The nanobody covered a patch of β-strands and adjoining loops in the N-terminal half of an N-acetyltransferase from Eubacteriales. This surface was rich in acidic side chains, with a tryptophan, an isoleucine and a few basic residues set among them. The structures and binding effects described here were all predicted by computation, and none was measured. Residues are numbered sequentially along each chain, not by an antibody scheme.

Target sequence: MNFITEPGRIWLPGEDGKVLAEVTFPLDERGVAQIDHTFVDGSLRGQGMAGQLLAALAAHLRSEGIKASPVCSYALSWFQKHPDQQDLLA

Starting nanobody: QVQLVESGGGLVQPGGSLRLSCAASGFTLSDSSMTWVRQAPGKGPEWIAVIFGSEIHYRTDSTKGRFTISRDNAKNTLYLQMTSLKPEDTALYYCAKHEPGSRDLAYRGPGTQVTVSS

In the starting model, the binder's framework residue Trp47 lay against target Ile4 and the stretch from Pro13 to Gly17. Binder Ser33, Val50, Phe52 and His57 covered target Ile4, Glu6, Pro7 and Trp11, while CDR3 reached from Trp11 across to Lys18, Val19, Glu22, Phe39 and Asp41. Each variant was built from, and compared with, the best design so far, called the reference.

The first variant, V50S in CDR2, was predicted to diminish binding. Valine had rested on target Trp11, whereas serine only grazed target Ile4. Binder Trp47 also lost its hydrogen bond to the target's Gly14 backbone and its packing against Asp16. A small polar group was probably a poor partner for the indole ring.

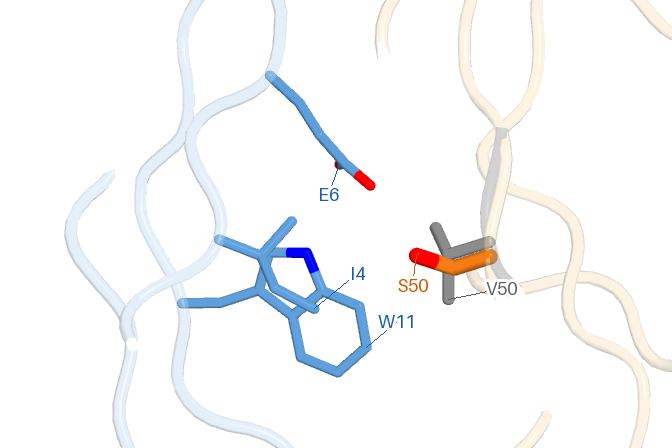
V50S is shown with the old side chain in gray, the new one in orange, and target Ile4, Glu6 and Trp11 in blue. Each close-up shows one of several predicted models, with close polar atoms joined by dashes; only those that persist from model to model count as bonds in the text.

In CDR3, R103F was predicted to diminish binding severely. Arginine had formed a salt bridge with target Asp41, leaned on Phe39 and shared a backbone hydrogen bond with Val19. With phenylalanine, the nanobody could not be placed reliably, perhaps because a neutral ring could not replace the charge pair.

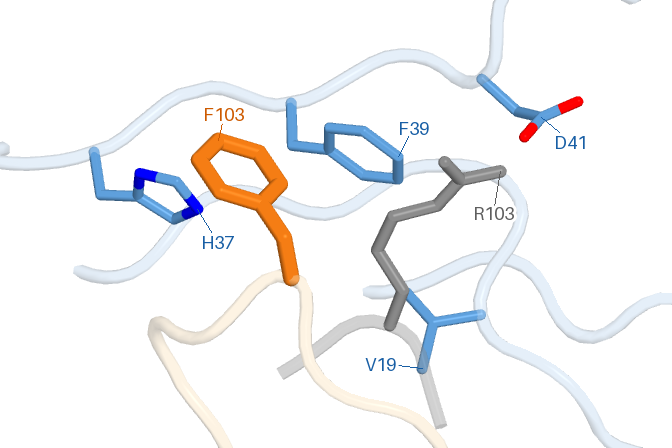
R103F is shown with target Val19, His37, Phe39 and Asp41.

F52R, in CDR2, greatly diminished predicted binding as well. The ring had lain across target Glu6 and Pro7, and the arginine variant gave no trustworthy binding arrangement. Despite the nearby acid, this spot seemed to need a flat nonpolar surface more than a positive charge.

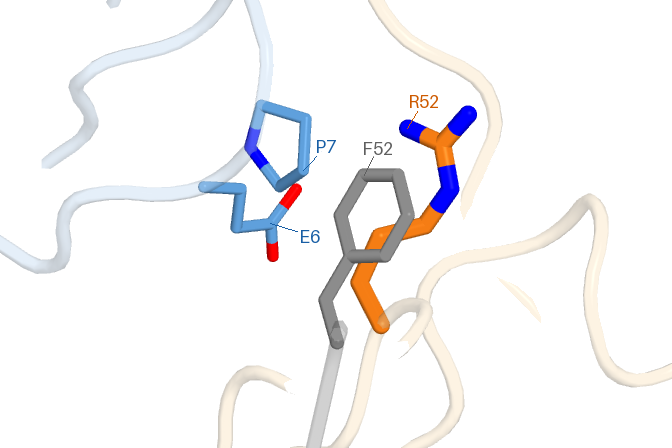
F52R is shown beside target Glu6 and Pro7.

The paired CDR3 changes G101R/S102R were predicted to boost binding, and this variant replaced the starting design as the reference. Arg101 kept the backbone hydrogen bond to target Glu22 and added a salt bridge to Asp36 and packing against His37. Arg102 only brushed the target, much as serine had, and binder Val50 gained contact with target Ile4. The contacts pointed toward position 101, but the two contributions could not be separated.

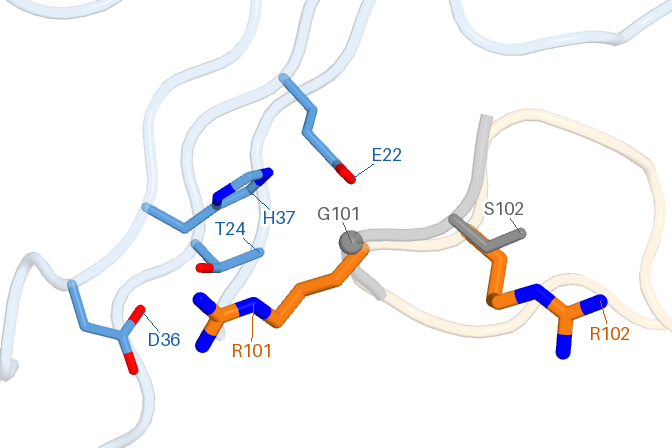
G101R/S102R is shown with target Glu22, Thr24, Asp36 and His37.

Further along CDR3, L105F boosted predicted binding and was carried forward. Leucine had skimmed target Asp16 and Gly17, while phenylalanine settled against Gly17, whose lack of a side chain plausibly left room for a ring on the backbone. Binder His98 gained a hydrogen bond to that same backbone, and binder Arg103 recovered the salt bridge to target Asp41 seen at the start.

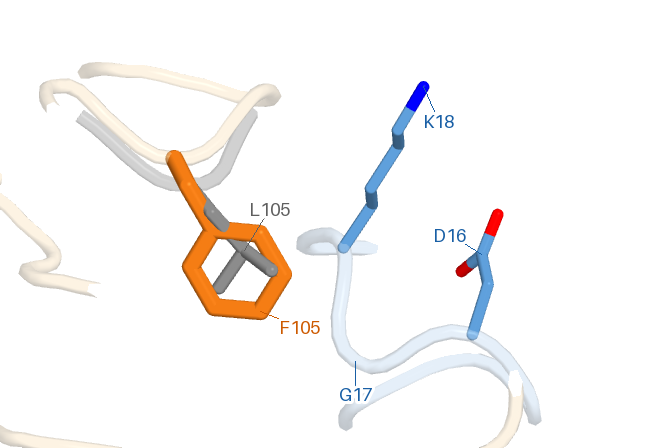
L105F is shown with target Asp16, Gly17 and Lys18.

Changing CDR1 and CDR2 together with S33F/V50Y was predicted to diminish binding sharply. Ser33 had hydrogen-bonded to target Glu6, and Val50 had sat against target Trp11. No dependable model of the complex emerged. Two large rings may have overcrowded this part of the interface, although neither could be blamed alone.

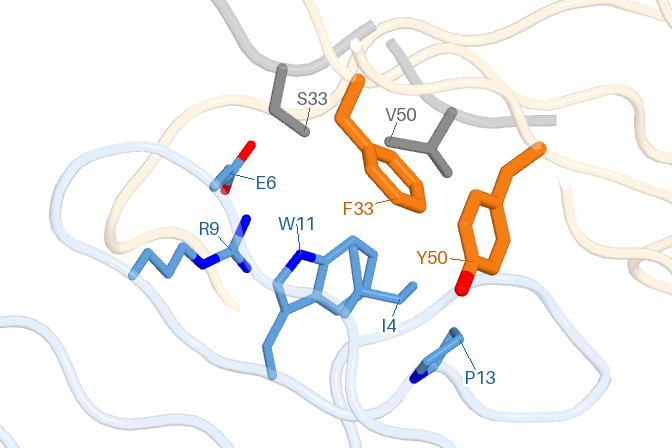
S33F/V50Y is shown with target Ile4, Glu6, Arg9, Trp11 and Pro13.

H98Y, near the start of CDR3, strongly diminished computed binding. Histidine had touched target Trp11 and hydrogen-bonded to the Gly17 backbone. With tyrosine the nanobody shifted, and the new ring met target Leu27, Asp28 and Glu29, with a hydrogen bond to the Leu27 backbone. Binder Arg101 lost its links to target Glu22 and Asp36. The larger ring probably did not fit the original site.

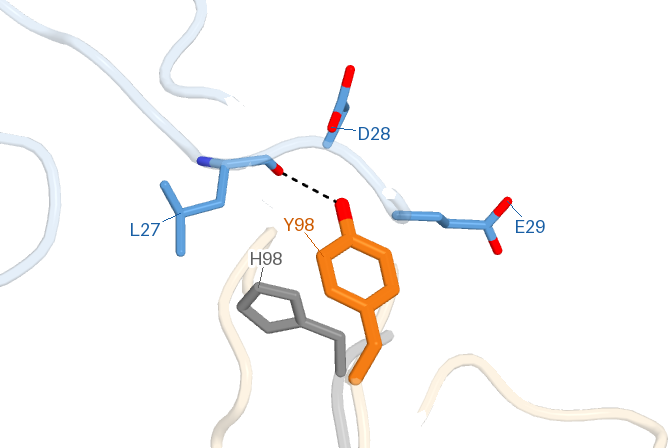
H98Y is shown with target Leu27, Asp28 and Glu29, with the old binder overlaid on the new pose.

The conservative CDR3 change R101K was predicted to boost binding, giving a new reference. Lysine preserved the backbone hydrogen bond to target Glu22, the salt bridge to Asp36 and the contact with His37. It gave up a hydrogen bond to the Asp36 backbone but gained packing against Thr24, and binder His98 now pressed against target Arg9. The slimmer cation may have fitted these strands more comfortably.

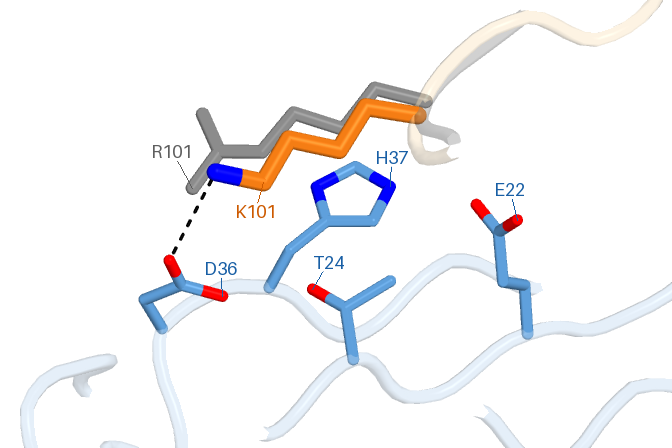
R101K is shown with target Glu22, Thr24, Asp36 and His37.

Predicted binding was diminished by the reversion F105L. Leucine still contacted target Gly17, and binder Arg103 gained contact with target Phe39. However, binder Trp47, His98 and Asp104 lost their packing against target Asp16, Arg9 and Lys18, respectively. This suggested that the ring helped to seat the surrounding interface.

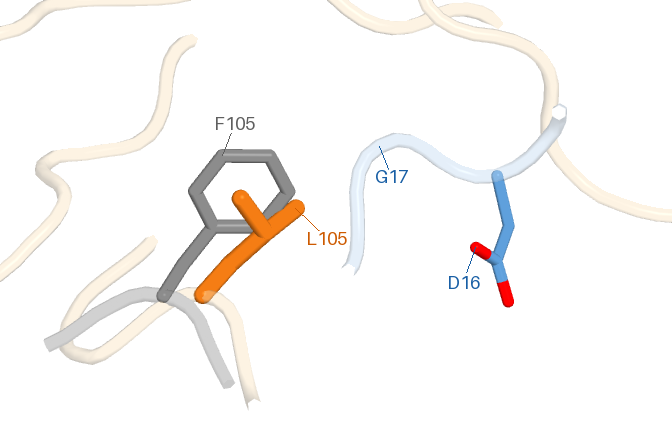
F105L is shown beside target Asp16 and Gly17.

R59K, in CDR2, left predicted binding essentially unchanged and was not adopted. Arginine had lain against target Glu15, and lysine formed a salt bridge with it instead. Trading one contact for the other apparently brought no net benefit.

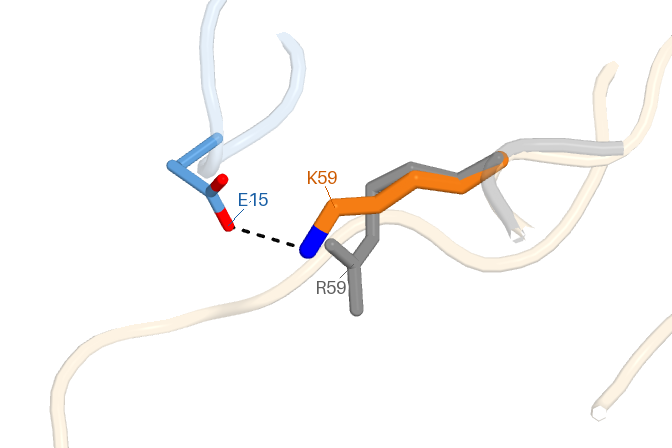
R59K is shown beside target Glu15.

Together, the CDR3 changes K101S/F105N were predicted to diminish binding greatly. Ser101 made no lasting contact where lysine had engaged target Glu22, Thr24, Asp36 and His37. Asn105 merely skimmed the target loop on which phenylalanine had rested. Binder Trp47 also lost its packing against target Asp16, and binder Asp104 its salt bridge to target Lys18. Either change, or both, could have been responsible.

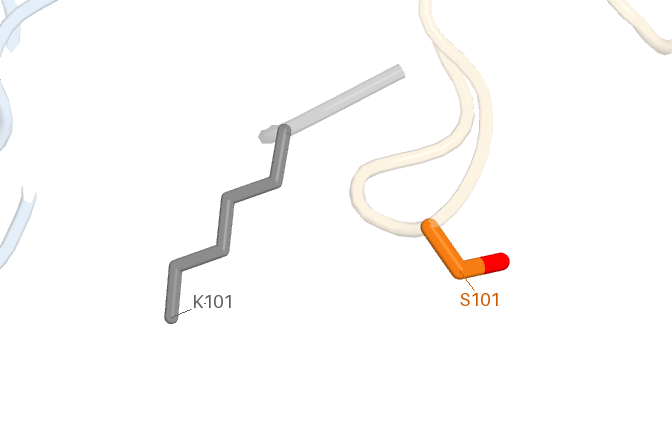
K101S is shown with the old binder overlaid on the new pose and no target residue near enough to draw.

With P100V in CDR3, modelled binding was diminished. Proline had made only glancing contact with target Arg9, Glu22 and Thr24, whereas valine packed against Thr24. The added contact did not explain the outcome, but proline's restricted backbone may have helped to shape the loop.

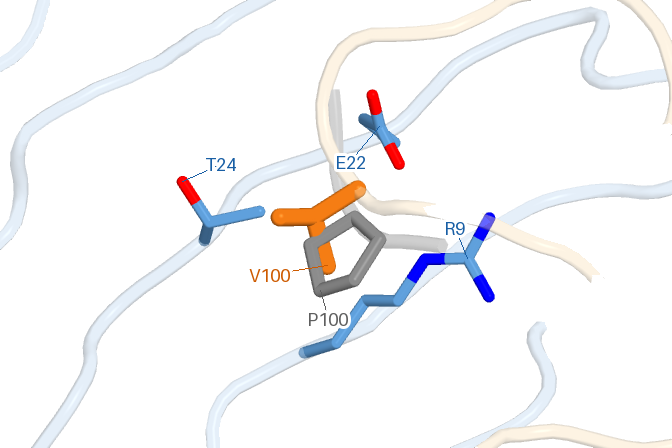
P100V is shown with target Arg9, Glu22 and Thr24.

R102Y, in the same loop, was also predicted to diminish binding. Both side chains scarcely reached target Val19 and Glu22. Binder His98 lost its packing against target Arg9, while binder Arg103 gained contact with target Phe39. The cost was probably indirect, arising from loop geometry or from less positive charge near an acidic surface.

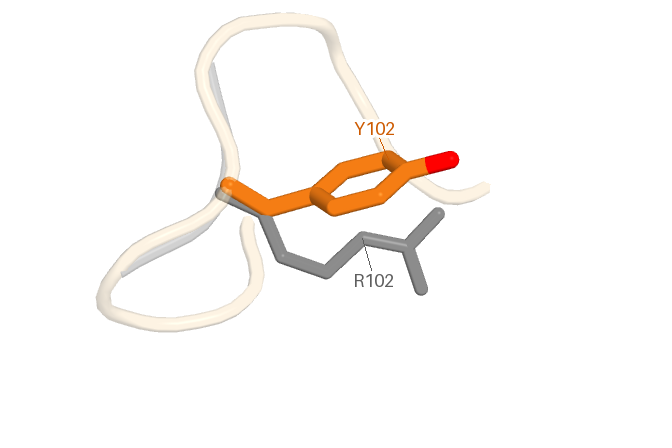
R102Y is shown with no target residue near enough to draw.

Removing a CDR3 side chain with D104G diminished predicted binding. Aspartate had packed against target Lys18 and formed a salt bridge with it, but glycine hardly touched that lysine. Binder His98 again lost its packing against target Arg9. The missing charge pair was the simplest explanation, though a more flexible loop may have contributed.

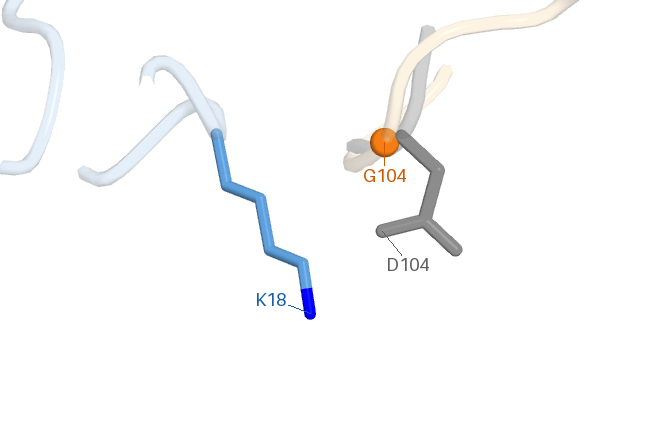
D104G is shown beside target Lys18.

The variant H57V/R103I, spanning CDR2 and CDR3, was predicted to diminish binding drastically. His57 had covered target Ile4, and Arg103 had held target Val19 and Asp41. The altered nanobody had no reliable position on the target. This echoed the earlier replacement of Arg103, although the part played by H57V remained unknown.

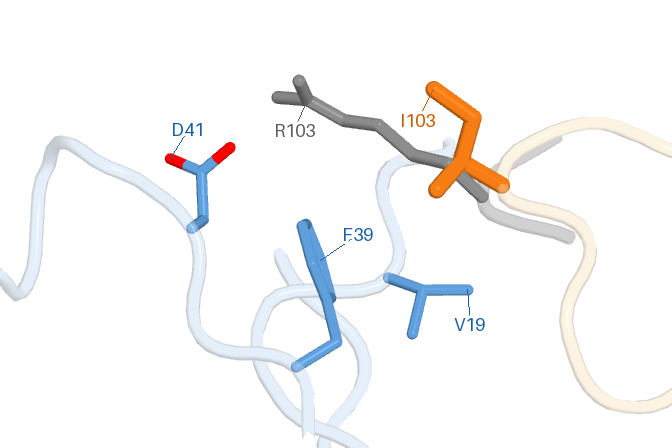
R103I is shown with target Val19, Phe39 and Asp41.

Back at the CDR3 proline, P100S diminished computed binding. Serine retained faint contacts with target Arg9 and Thr24 but not Glu22, and binder His98 no longer packed against target Arg9. With both a nonpolar and a polar replacement faring worse, proline's value seemed to be conformational.

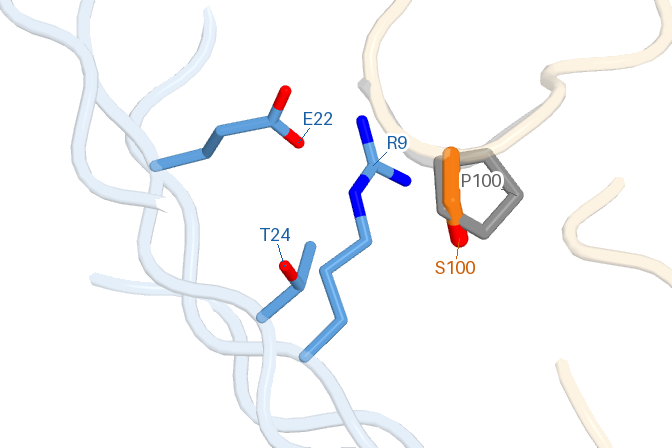
P100S is shown with target Arg9, Glu22 and Thr24.

R102K/F105H, both in CDR3, was predicted to diminish binding by a wide margin. Lys102 stayed as peripheral as arginine had been. His105 still lay on target Gly17 and even added a hydrogen bond to its backbone, while binder His98 lost its packing against target Arg9. These modest differences did not account for so large an effect, and neither change was tested alone.

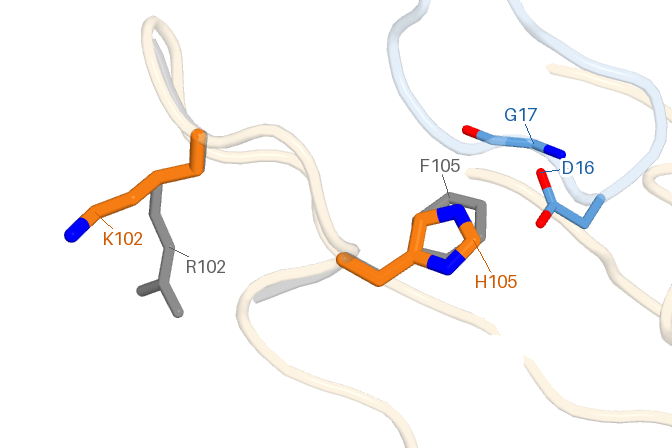
R102K/F105H is shown with target Asp16 and Gly17.

Introducing an acid into CDR3 with H98D severely diminished predicted binding. In the reference, histidine both hydrogen-bonded to target Arg9 and packed against it. Aspartate might have paired with that arginine, yet no convincing complex was found. Loss of the ring's packing, or repulsion from nearby target Glu22, could have outweighed any attraction.

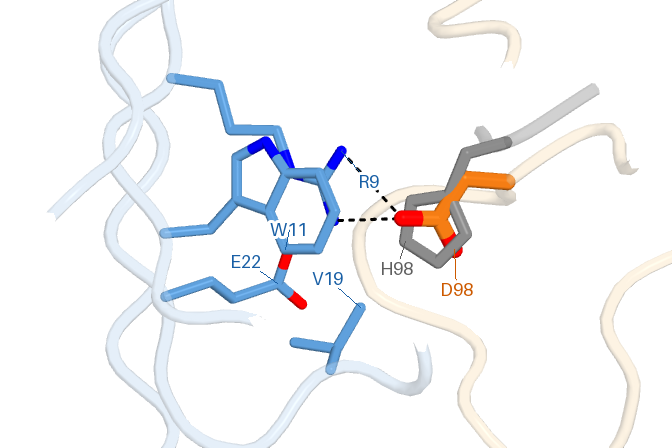
H98D is shown with target Arg9, Trp11, Val19 and Glu22.

K101N, also in CDR3, was predicted to diminish binding. Asparagine kept the backbone hydrogen bond to target Glu22 and the contact with His37, but lost the Asp36 salt bridge and the Thr24 packing. This single change supported the idea that length and positive charge mattered here.

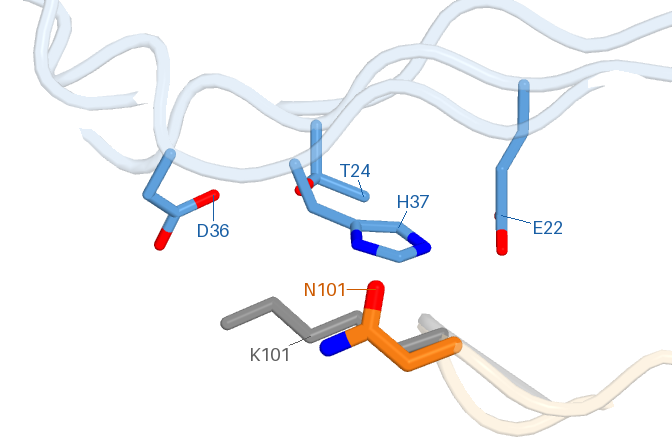
K101N is shown with target Glu22, Thr24, Asp36 and His37.

The best design was therefore the reference established by R101K, which differed from the start by G101K/S102R/L105F. Together these changes were predicted to boost binding greatly, and the interface was modelled with confidence.

Final nanobody: QVQLVESGGGLVQPGGSLRLSCAASGFTLSDSSMTWVRQAPGKGPEWIAVIFGSEIHYRTDSTKGRFTISRDNAKNTLYLQMTSLKPEDTALYYCAKHEPKRRDFAYRGPGTQVTVSS

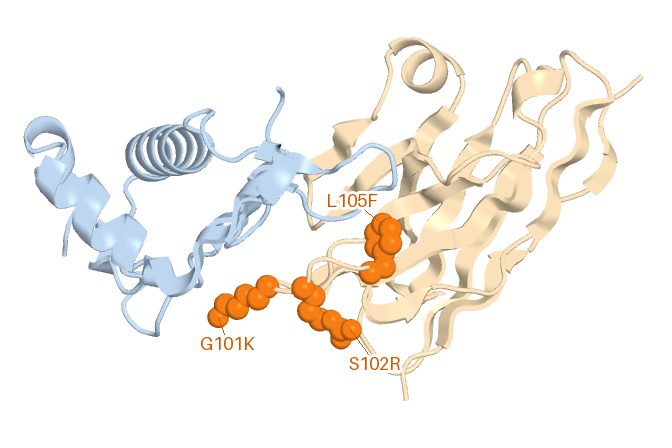
The whole final complex is shown with the target in pale blue, the binder in pale orange and the side chains that differ from the start as orange spheres.

Against this target, the predictions favored a CDR3 that matched charges locally: binder Lys101 at target Asp36, binder Arg103 at target Asp41, and binder Asp104 at target Lys18. Backbone hydrogen bonds to target Glu22 and Val19 accompanied these pairs. They also favored phenylalanine at binder position 105, over target Gly17, and histidine at position 98, beside target Arg9. Binder Pro100 and Arg102 were preferred despite making little direct contact.

Outside CDR3, the models favored nonpolar side chains, with binder Val50 on target Trp11 and binder Phe52 on target Glu6 and Pro7. Binder Trp47 made extensive contacts but was never varied, and position 59 accepted either arginine or lysine. The predictions argued against removing the paired charges, putting polar residues at binder positions 50 or 52, enlarging positions 33 and 50 together, or replacing His98 with a larger ring or an acid.